# Fitting a nanobody to phosphoheptose isomerase, one candidate at a time

The target is phosphoheptose isomerase from Pseudomonadota, an enzyme that helps make the heptose sugars of bacterial lipopolysaccharide. The chain used here may be one domain of it.

Target sequence: MQINTKSFLDEYFEEYKKLTFTQDAYENIDKFASLASRVQATNNKLMFAGNGASASIAAHGAVDFTKQGKVRGVTFHDANLMTCFANDFGYDHWIAKALEHYADDGDAVVLISVSGKSPSVVNAAKYAKARGLPVISFSAQTIDNPLRQLSDIKFFVPSMAYNIVENIHSIWLTSTIDAVIGKAEYTTRALVDA

The binder is a nanobody, numbered sequentially along the chain shown.

Starting design: QVQLQESGGGLVQPGGSLRLSCAASGSISSLESVGWYRQAPGKQRELVAAILNDGDPYYADSVKGRFTISRDNAKNTVYLQMNSLKPEDTAVYYCTAYTREDLFRYWGQGTQVTVSS

The two are predicted to dock like this:
């Protein structure tokens, strides 16, 4: 039986609708926006990390929080830093080691992992909790995943569909940034002048 | 609203041992970690050890193998057993607790540990 593309896309995009616009997501966006405002007010920073596509989502979130949201966001996804820490401490620990060196009291940590099981991300969350830093996570698949269990603000997509999960994670992250800004439409000149 | 009460500090000779206690009370159902920081004169406060809700411990490199953190869930008390104490361990030791409800770290009053001959 041949796939009807319209029927496939109707069902495919209905899944986005069901998974994206949830009460929990709205509450978590509000909590994250409030935490981001506190981080800004105390002259602190958000520290973002993830693997693969989640690293890309994390890294761009750091840029947008900084440039548009006026809340300092950083990543540690520099190849020199990553390879040095992974070689010396193991890949499972490089994010936690980066947090150890770069975190200040009052900072918060944003961790993105579809499975919520990646050891590098889970170990970062464990360090953040030991340090008393708030953990915001974006995860999926199984609700009991260790990243979600360790986290304070828990964005969760109950789906095995990698592309849908990753896009929804990005939607929720950028929605939070726009909520901090208070609008979705802005120009490059307006951001520069502000 | 978490209250933390430290005890067990004091003066000890190098090579000696002390056990610090931290009793937590108040709104403790949202506690995510309880631990110890220390601050020596002229230095910034540093994390020494912490214990997570699942019992998983964390230790700073400077104290690994000498200090042990443990928890008595029945008493809501966290202990720091400090063995093989060195003059460099001299500091005010603060019990700390992190709560998910407040996303905030609470601090005890601190207890002095002095290691000198």
């Amino acid at each position: 039986m041949q796939i009807n593309t319209k029927s496939f896309l109707d069902e495919y995009f209905e899944e986005y609708k069901k998974l994206t616009f949830t009460q929990d997501a709205y509450e978590n966006i509000d909590k994250f926006a409030s935490l981001a405002s506190r981080v800004q007010a105390t002259n602190n920073k958000l520290m973002f990390a993830g693997n693969g596509a989640s690293a890309s989502i994390a890294a761009h979130g750091a840029v947008d929080f900084t440039k548009q949201g006026k809340v300092r966001g950083v990543t540690f996804h520099d190849a020199n830093l990553m390879t040095c820490f992974a070689n010396d401490f193991g890949y499972d620990h490089w994010i936690a080691k980066a947090l150890e060196h770069y975190a200040d009291d009052g900072d918060a940590v944003v961790l993105i992992s579809v499975s919520g099981k990646s050891p590098s991300v889970v170990n970062a969350a464990k360090y953040a909790k030991a340090r008393g830093l708030p953990v915001i996570s974006f995860s999926a698949q199984t609700i009991d995943n260790p990243l979600r269990q360790l986290s304070d603000i828990k964005f969760f997509v109950p789906s095995m569909a990698y592309n849908i999960v990753e896009n929804i994670h990005s939607i929720w992250l950028t929605s939070t940034i726009d909520a901090v800004i208070g609008k979705a439409e802005y120009t490059t000149r307006a951001l520069v002048d502000a | 609203q978490v209250q933390l009460q430290e005890s067990g500090g004091g003066l000890v000779q190098p090579g000696g041992s002390l056990r610090l206690s931290c009793a937590a009370s108040g709104s403790i159902s949202s506690l995510e970690s309880v631990g110890w920081y220390r601050q020596a004169p002229g230095k910034q406060r540093e994390l020494v050890a912490a214990i997570l809700n699942d019992g998983d411990p964390y230790y700073a490199d400077s104290v690994k193998g000498r200090f042990t953190i443990s928890r008595d869930n029945a008493k809501n008390t966290v202990y720091l057993q400090m063995n093989s104490l060195k003059p460099e361990d001299t500091a005010v030791y603060y019990c700390t607790a992190y709560t998910r409800e407040d996303l905030f770290r609470y601090w005890g009053q601190g207890t002095q540990v002095t290691v000198s001959s």

The nanobody sits over a helix end rich in positive charge (Lys126, Lys129, Arg131) and the loop after it (Gly132 to Pro134), with target Asp152 close by. From CDR1, Glu32 forms a salt bridge with Lys129. From CDR2, Asp56 pairs with Lys126, while Ala50, Leu52 and Tyr58 lie along the helix. CDR3 covers the loop and Asp152 with Tyr98, Arg100, Leu103 and Arg105.

Everything below is computed, not measured: the poses are models, and each change in binding reflects how a structure prediction model scores that variant's interface. Each candidate is compared with the working design, the best so far.

## Methionine in place of Tyr58, lysine in place of Arg100

Tyr58, in CDR2, hydrogen-bonds to the target's Glu100 and lies against Tyr127 and Ala130. Arg100, in CDR3, forms a salt bridge with Asp152 and hydrogen-bonds to the backbone of Gln149 and Ser151, though Lys129 and Lys154 crowd it with like charge.

Predicted affinity decreases sharply, and the starting design stays in place. The model finds no dependable placement, so there are no new contacts to read. Methionine lacks tyrosine's aromatic ring and hydroxyl, which may contribute, but the two substitutions cannot be separated.

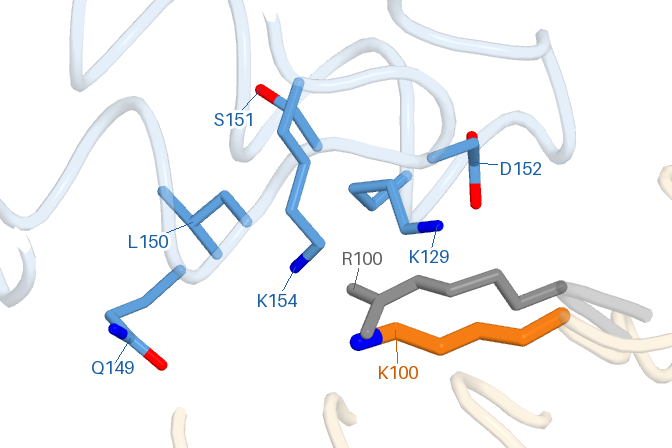
Lysine in place of Arg100, near target residues Lys129, Asp152 and Lys154; the old side chain is gray, the new one orange and the target's residues blue. Here and below, any dashes link polar atoms that lie close in one sampled model; the text goes by what most predictions agree on, which may be fewer bonds.

## Asparagine in place of Ser33, lysine in place of Arg100

Ser33, in CDR1, hydrogen-bonds to the backbone of Lys129. Arg100 has the same contacts as before, centered on Asp152.

This pair is also expected to hurt binding badly, and the working design is unchanged. Again the predicted pose is too uncertain to interpret. Asparagine is polar like serine but larger, so crowding beside the helix is one possibility; lysine's share remains unknown.

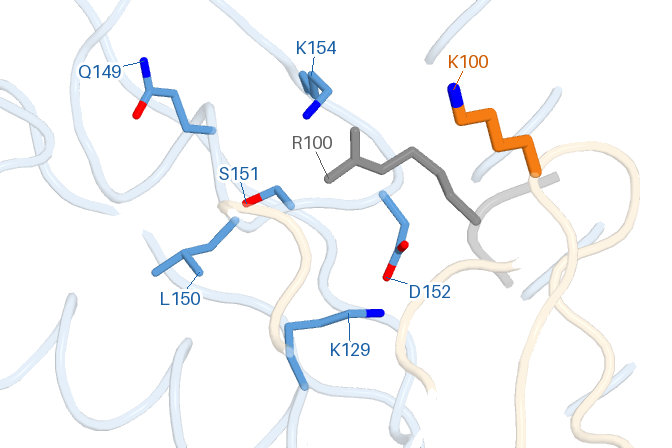
Lysine in place of Arg100, shown with target residues Gln149, Ser151 and Asp152.

## Arginine in place of Ser30, aspartate in place of Glu32

Both residues are in CDR1. Ser30 has no steady contact with the target, while Glu32 rests against Lys129 and forms a salt bridge with it.

The model predicts a gain, so both substitutions enter the working design. Asp32 keeps the salt bridge and the packing against Lys129, but now also sits near the like-charged Asp152. Arg30 still makes no steady contact. These contacts do not explain the improvement, nor do they show which substitution matters.

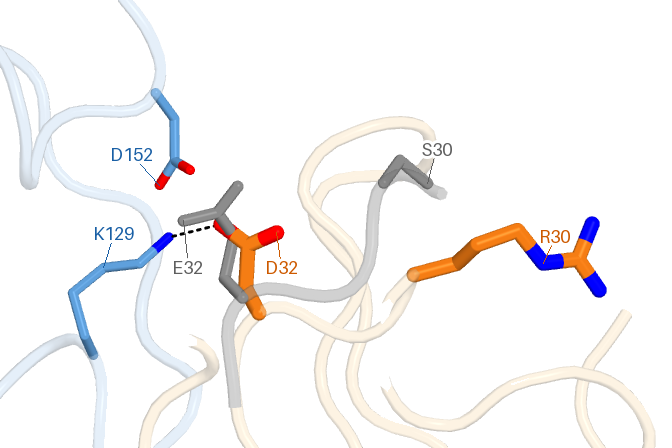
Aspartate in place of Glu32 and arginine in place of Ser30, with target residues Lys129 and Asp152.

## Valine in place of Leu52, threonine in place of Tyr58

Both positions belong to CDR2. Leu52 lies against Lys129; Tyr58 hydrogen-bonds to Glu100 and covers Tyr127 and Ala130.

A large predicted loss follows, and neither substitution is kept. No reliable pose emerges. Both replacements are smaller than the originals, so the helix is probably less well covered, though the blame cannot be divided between them.

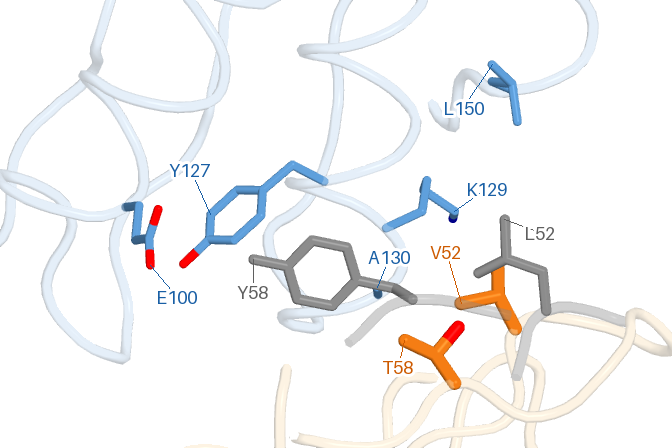
Valine in place of Leu52 and threonine in place of Tyr58, near target residues Glu100, Tyr127, Lys129 and Ala130.

## Methionine in place of Ala50, aspartate in place of Leu103

Ala50, in CDR2, nestles against the target's Ala130. Leu103, in CDR3, packs against Leu35, Pro134 and Asp152, and its backbone hydrogen-bonds to Arg38.

This candidate is predicted to bind far more weakly, so the working design stands. Its pose is not trustworthy enough to show new contacts. An acid at 103 would swap a greasy side chain for a negative charge near Asp152, a likely source of repulsion, but methionine at 50 may matter too.

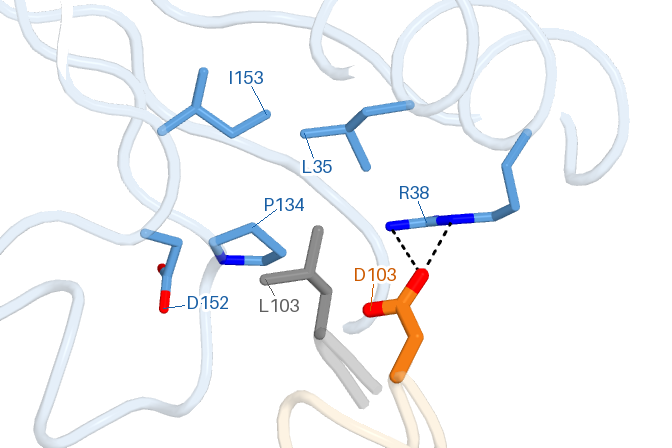
Aspartate in place of Leu103, near target residues Leu35, Arg38, Pro134 and Asp152.

## Asparagine in place of Arg105

The binder's Arg105, in CDR3, forms a salt bridge with the target's Asp105 and hydrogen-bonds to the backbone of Arg131, whose own positive charge is close by.

Predicted affinity increases, and Asn105 joins the working design. The new side chain lies against Gly132 instead. Elsewhere, Ser33 now touches Lys129, while Tyr58 loses its hydrogen bond to Glu100 and Tyr98 its contact with Lys129. Relief from the like charge of Arg131 may outweigh the lost salt bridge.

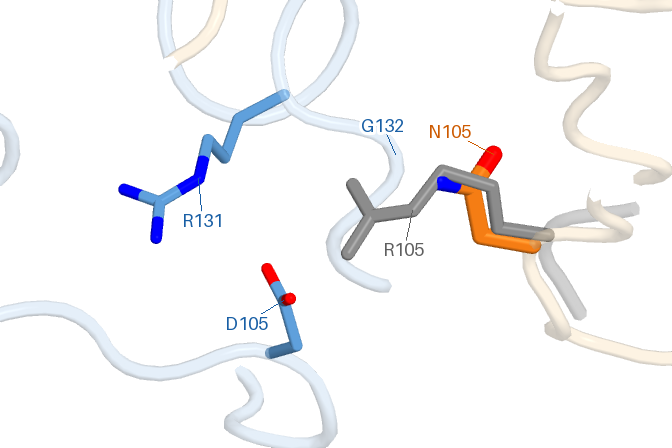
Asparagine in place of Arg105, with target residues Asp105, Arg131 and Gly132.

## Isoleucine in place of Tyr58

In the current pose Tyr58 covers Tyr127 and Ala130, without the hydrogen bond to Glu100.

The substitution is expected to hurt, and Tyr58 stays. Ile58 still reaches Ala130 and now touches Lys126, but it leaves Tyr127, and the binder's Asp61 comes close to the like-charged Glu100. The loss of an aromatic partner for Tyr127 is a reasonable explanation.

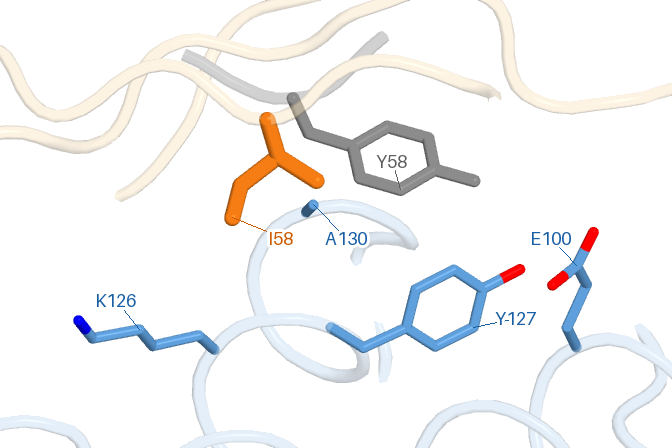
Isoleucine in place of Tyr58, near target residues Glu100, Lys126, Tyr127 and Ala130.

## Aspartate in place of Ala50, isoleucine in place of Phe104

Ala50 again sits against Ala130. Phe104, in CDR3, has only a slight contact with Arg38.

Binding is predicted to drop steeply, leaving the working design as it was. The model cannot place this variant with confidence. A charged side chain against nonpolar Ala130 is a plausible problem, but the change at Phe104 came with it, so the cause stays open.

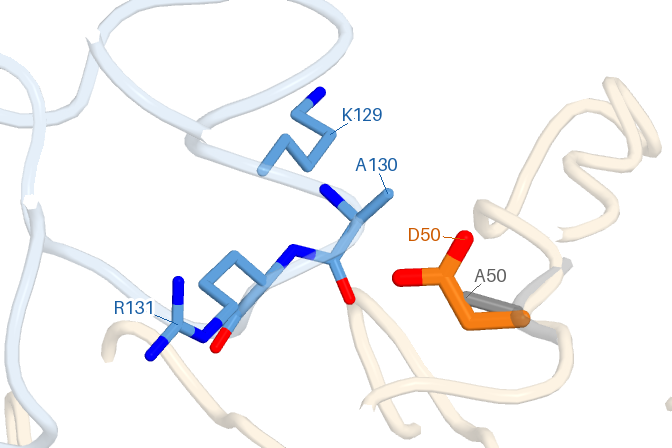
Aspartate in place of Ala50, laid onto the earlier design's pose, with target residues Lys129, Ala130 and Arg131.

## Glutamate in place of Asp32, tyrosine in place of Asn105

Asp32 holds its salt bridge with Lys129, with Asp152 nearby. Asn105 rests against Gly132.

The predicted loss is large, and both residues keep their current identities. There is no confident pose to compare. Tyrosine is much bulkier than asparagine and may not fit beside Gly132, yet the return to glutamate at 32 could also contribute.

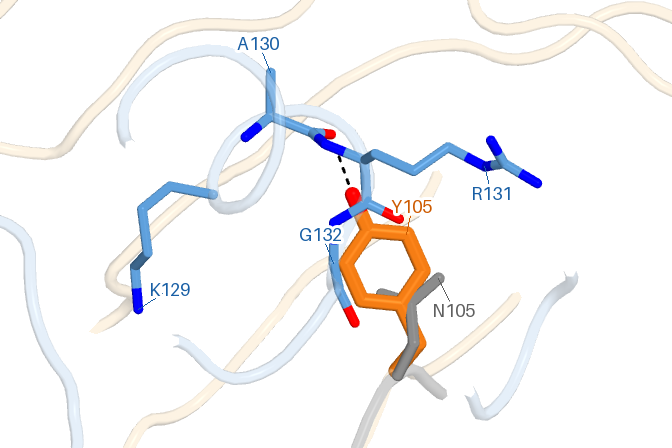
Tyrosine in place of Asn105, near target residues Lys129, Ala130, Arg131 and Gly132.

## Serine in place of Leu103

Leu103 packs against Leu35, Pro134 and Asp152, and its backbone hydrogen-bonds to Arg38.

Predicted affinity decreases, so leucine remains. Ser103 hydrogen-bonds to Asp152 but loses the other contacts. Tyr58 regains its bond to Glu100 and Asn105 gains one to the backbone of Gly132, while Ser33 and Tyr37 lose their packing against Lys129 and Arg131. The new polar contacts apparently do not repay the lost hydrophobic packing.

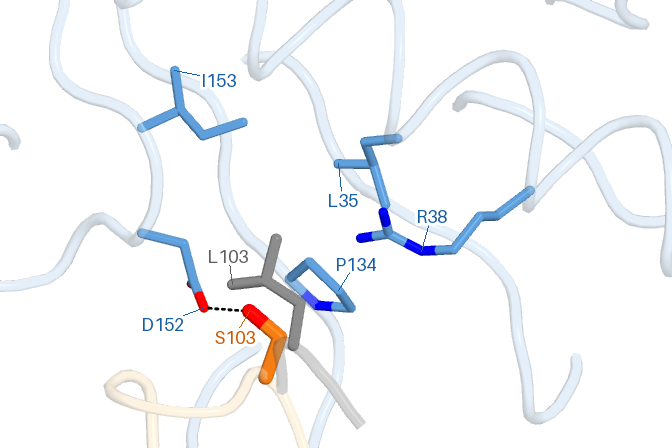
Serine in place of Leu103, with target residues Leu35, Arg38, Pro134 and Asp152.

## Serine in place of Thr99, glycine in place of Arg100

These neighbors are in CDR3. Thr99 has no steady target contact. Arg100 has its salt bridge with Asp152 and hydrogen bonds to the backbone of Gln149, Leu150 and Ser151, with Lys129 and Lys154 close.

A predicted gain carries both substitutions forward. Gly100 only grazes Asp152, and Ser99 makes no steady contact. Asn105 now hydrogen-bonds to the backbone of Gly132, although Asp102 loses its backbone bond to Arg38 and Leu103 its contact with Leu35. Removing a positive charge from beside two lysines may help, but the pair was not separated.

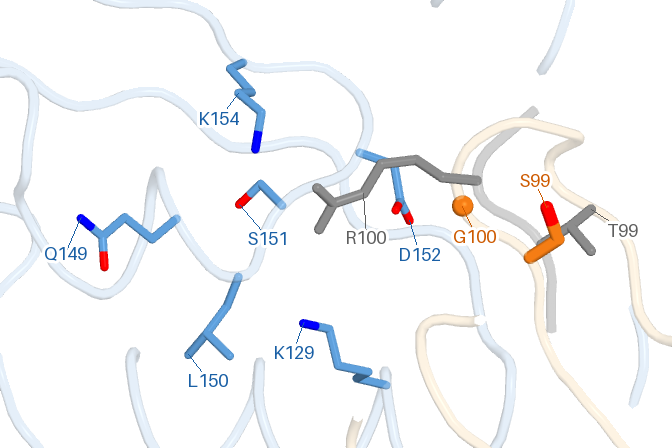
Glycine in place of Arg100 and serine in place of Thr99, near target residues Lys129, Asp152 and Lys154.

## Proline in place of Ala50, glutamine in place of Leu103

Ala50 lies against Ala130. Leu103 touches Pro134 and Asp152, and its backbone bonds to Arg38.

The pair is expected to hurt, and the working design is retained. Pro50 keeps the contact with Ala130. Gln103 hydrogen-bonds to Arg38 but gives up the packing against Pro134 and Asp152, a likely cost, though proline's effect is not isolated.

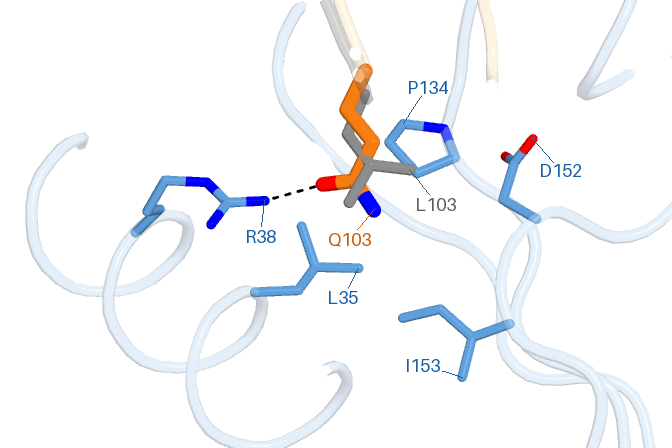
Glutamine in place of Leu103, with target residues Arg38, Pro134 and Asp152.

## Leucine in place of Gly100

Gly100 makes only a marginal contact with Asp152.

The model predicts a loss, so glycine stays. Leu100 brushes Lys129 and Asp152 without settling on either. Asp102 recovers its backbone bond to Arg38 and Asn105 bonds to the backbone of Arg131, but Asp32 loses its packing against Lys129 and Asp56 its salt bridge with Lys126. A greasy side chain probably gains little among these charged residues.

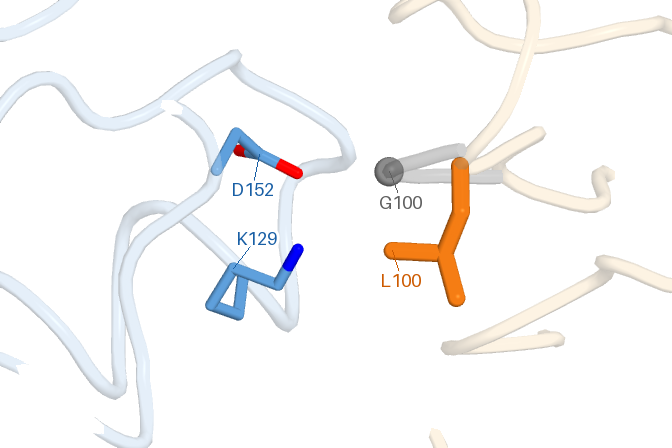
Leucine in place of Gly100, near target residues Lys129 and Asp152.

## Leucine in place of Asn105

Asn105 rests against Gly132 and hydrogen-bonds to its backbone.

Predicted affinity is essentially unchanged, and the working design keeps asparagine. Leu105 still covers Gly132 but cannot make the hydrogen bond, while Leu103 regains contact with Leu35. Extra hydrophobic contact may roughly offset the lost polar one.

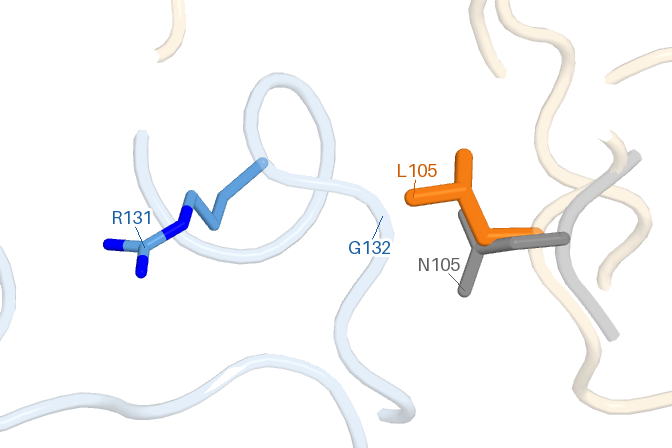
Leucine in place of Asn105, with target residues Arg131 and Gly132.

## Tyrosine in place of Ser33, phenylalanine in place of Tyr58

Ser33 hydrogen-bonds to the backbone of Lys129. Tyr58 bonds to Glu100 and covers Tyr127 and Ala130.

Another steep drop is predicted, and neither substitution is adopted. The pose is again unresolved. Tyrosine at 33 is far larger than serine and may crowd the helix; phenylalanine at 58 keeps the ring but loses the hydroxyl, so either could be involved.

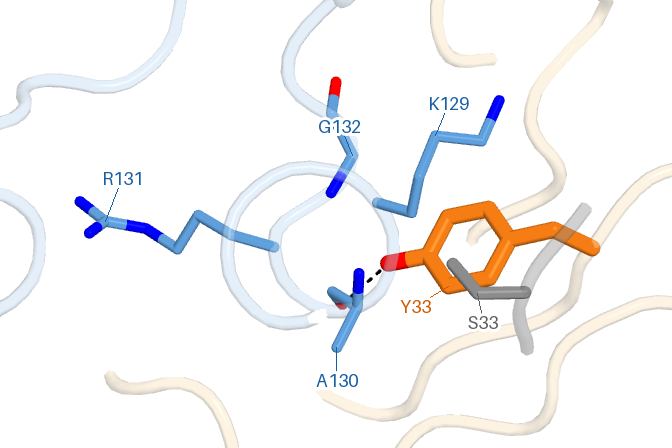
Tyrosine in place of Ser33, near target residues Lys129, Ala130, Arg131 and Gly132.

## Glycine in place of Asn53, glycine in place of Asp56

Both residues are in CDR2. Asn53 has no steady contact; Asp56 forms a salt bridge with Lys126.

The prediction is a loss, and both originals remain. Neither glycine makes a steady contact. Leu103 reaches Leu35, Trp107 touches the target's Asp105 and Asp102 bonds through its backbone to Arg38, but Asn105 loses its bond to Gly132. The missing salt bridge with Lys126 is the likeliest cost.

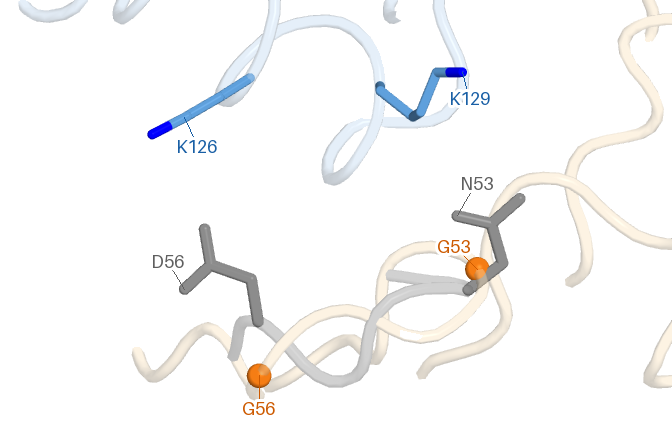
Glycine in place of Asp56 and Asn53, with target residues Lys126 and Lys129.

## The final design

The best design overall carries Arg30, Asp32, Ser99, Gly100 and Asn105, and its predicted gain over the start is large.

Final design: QVQLQESGGGLVQPGGSLRLSCAASGSISRLDSVGWYRQAPGKQRELVAAILNDGDPYYADSVKGRFTISRDNAKNTVYLQMNSLKPEDTAVYYCTAYSGEDLFNYWGQGTQVTVSS

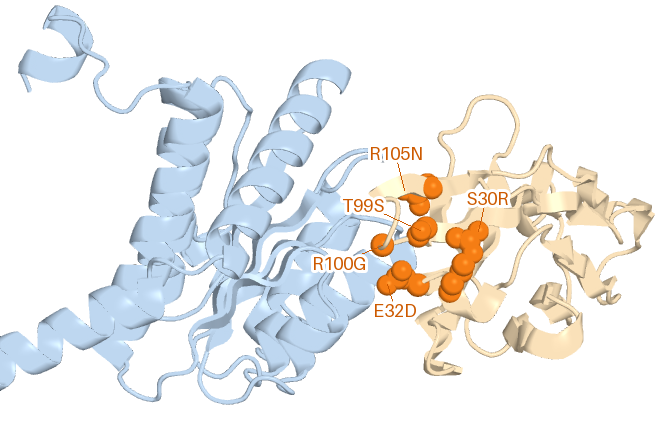
The whole final complex, with the target pale blue, the binder pale orange and the side chains that differ from the start as orange spheres.

## What this target wants from a binder

The predictions favor acids facing the basic helix: Asp32 toward Lys129 and Asp56 toward Lys126. Position 58 favors tyrosine, whose ring covers Tyr127 and Ala130; isoleucine alone is predicted to be weaker, and the other replacements fell in pairs. Position 103 favors a hydrophobic side chain such as leucine beside Pro134. Serine alone costs predicted affinity there, and aspartate and glutamine did no better in pairs.

Small residues look safest at 33 and 50, close to the helix, though every test there was paired. Leu52 seems worth keeping, on similarly shared evidence. At 105, a neutral side chain against Gly132 is favored over arginine, with asparagine and leucine about equal; tyrosine failed only alongside another change. At 100, glycine is predicted to beat leucine, and its advantage over arginine came together with Ser99.

The things to avoid, then, are positive charge close to the target's lysines and Arg131, extra bulk against the helix, and polar or acidic replacements for Leu103. Tyr98, which lies against Gly132, Pro134 and Asp152 and hydrogen-bonds to Asp152, was never varied, so its importance is suggested only by its contacts.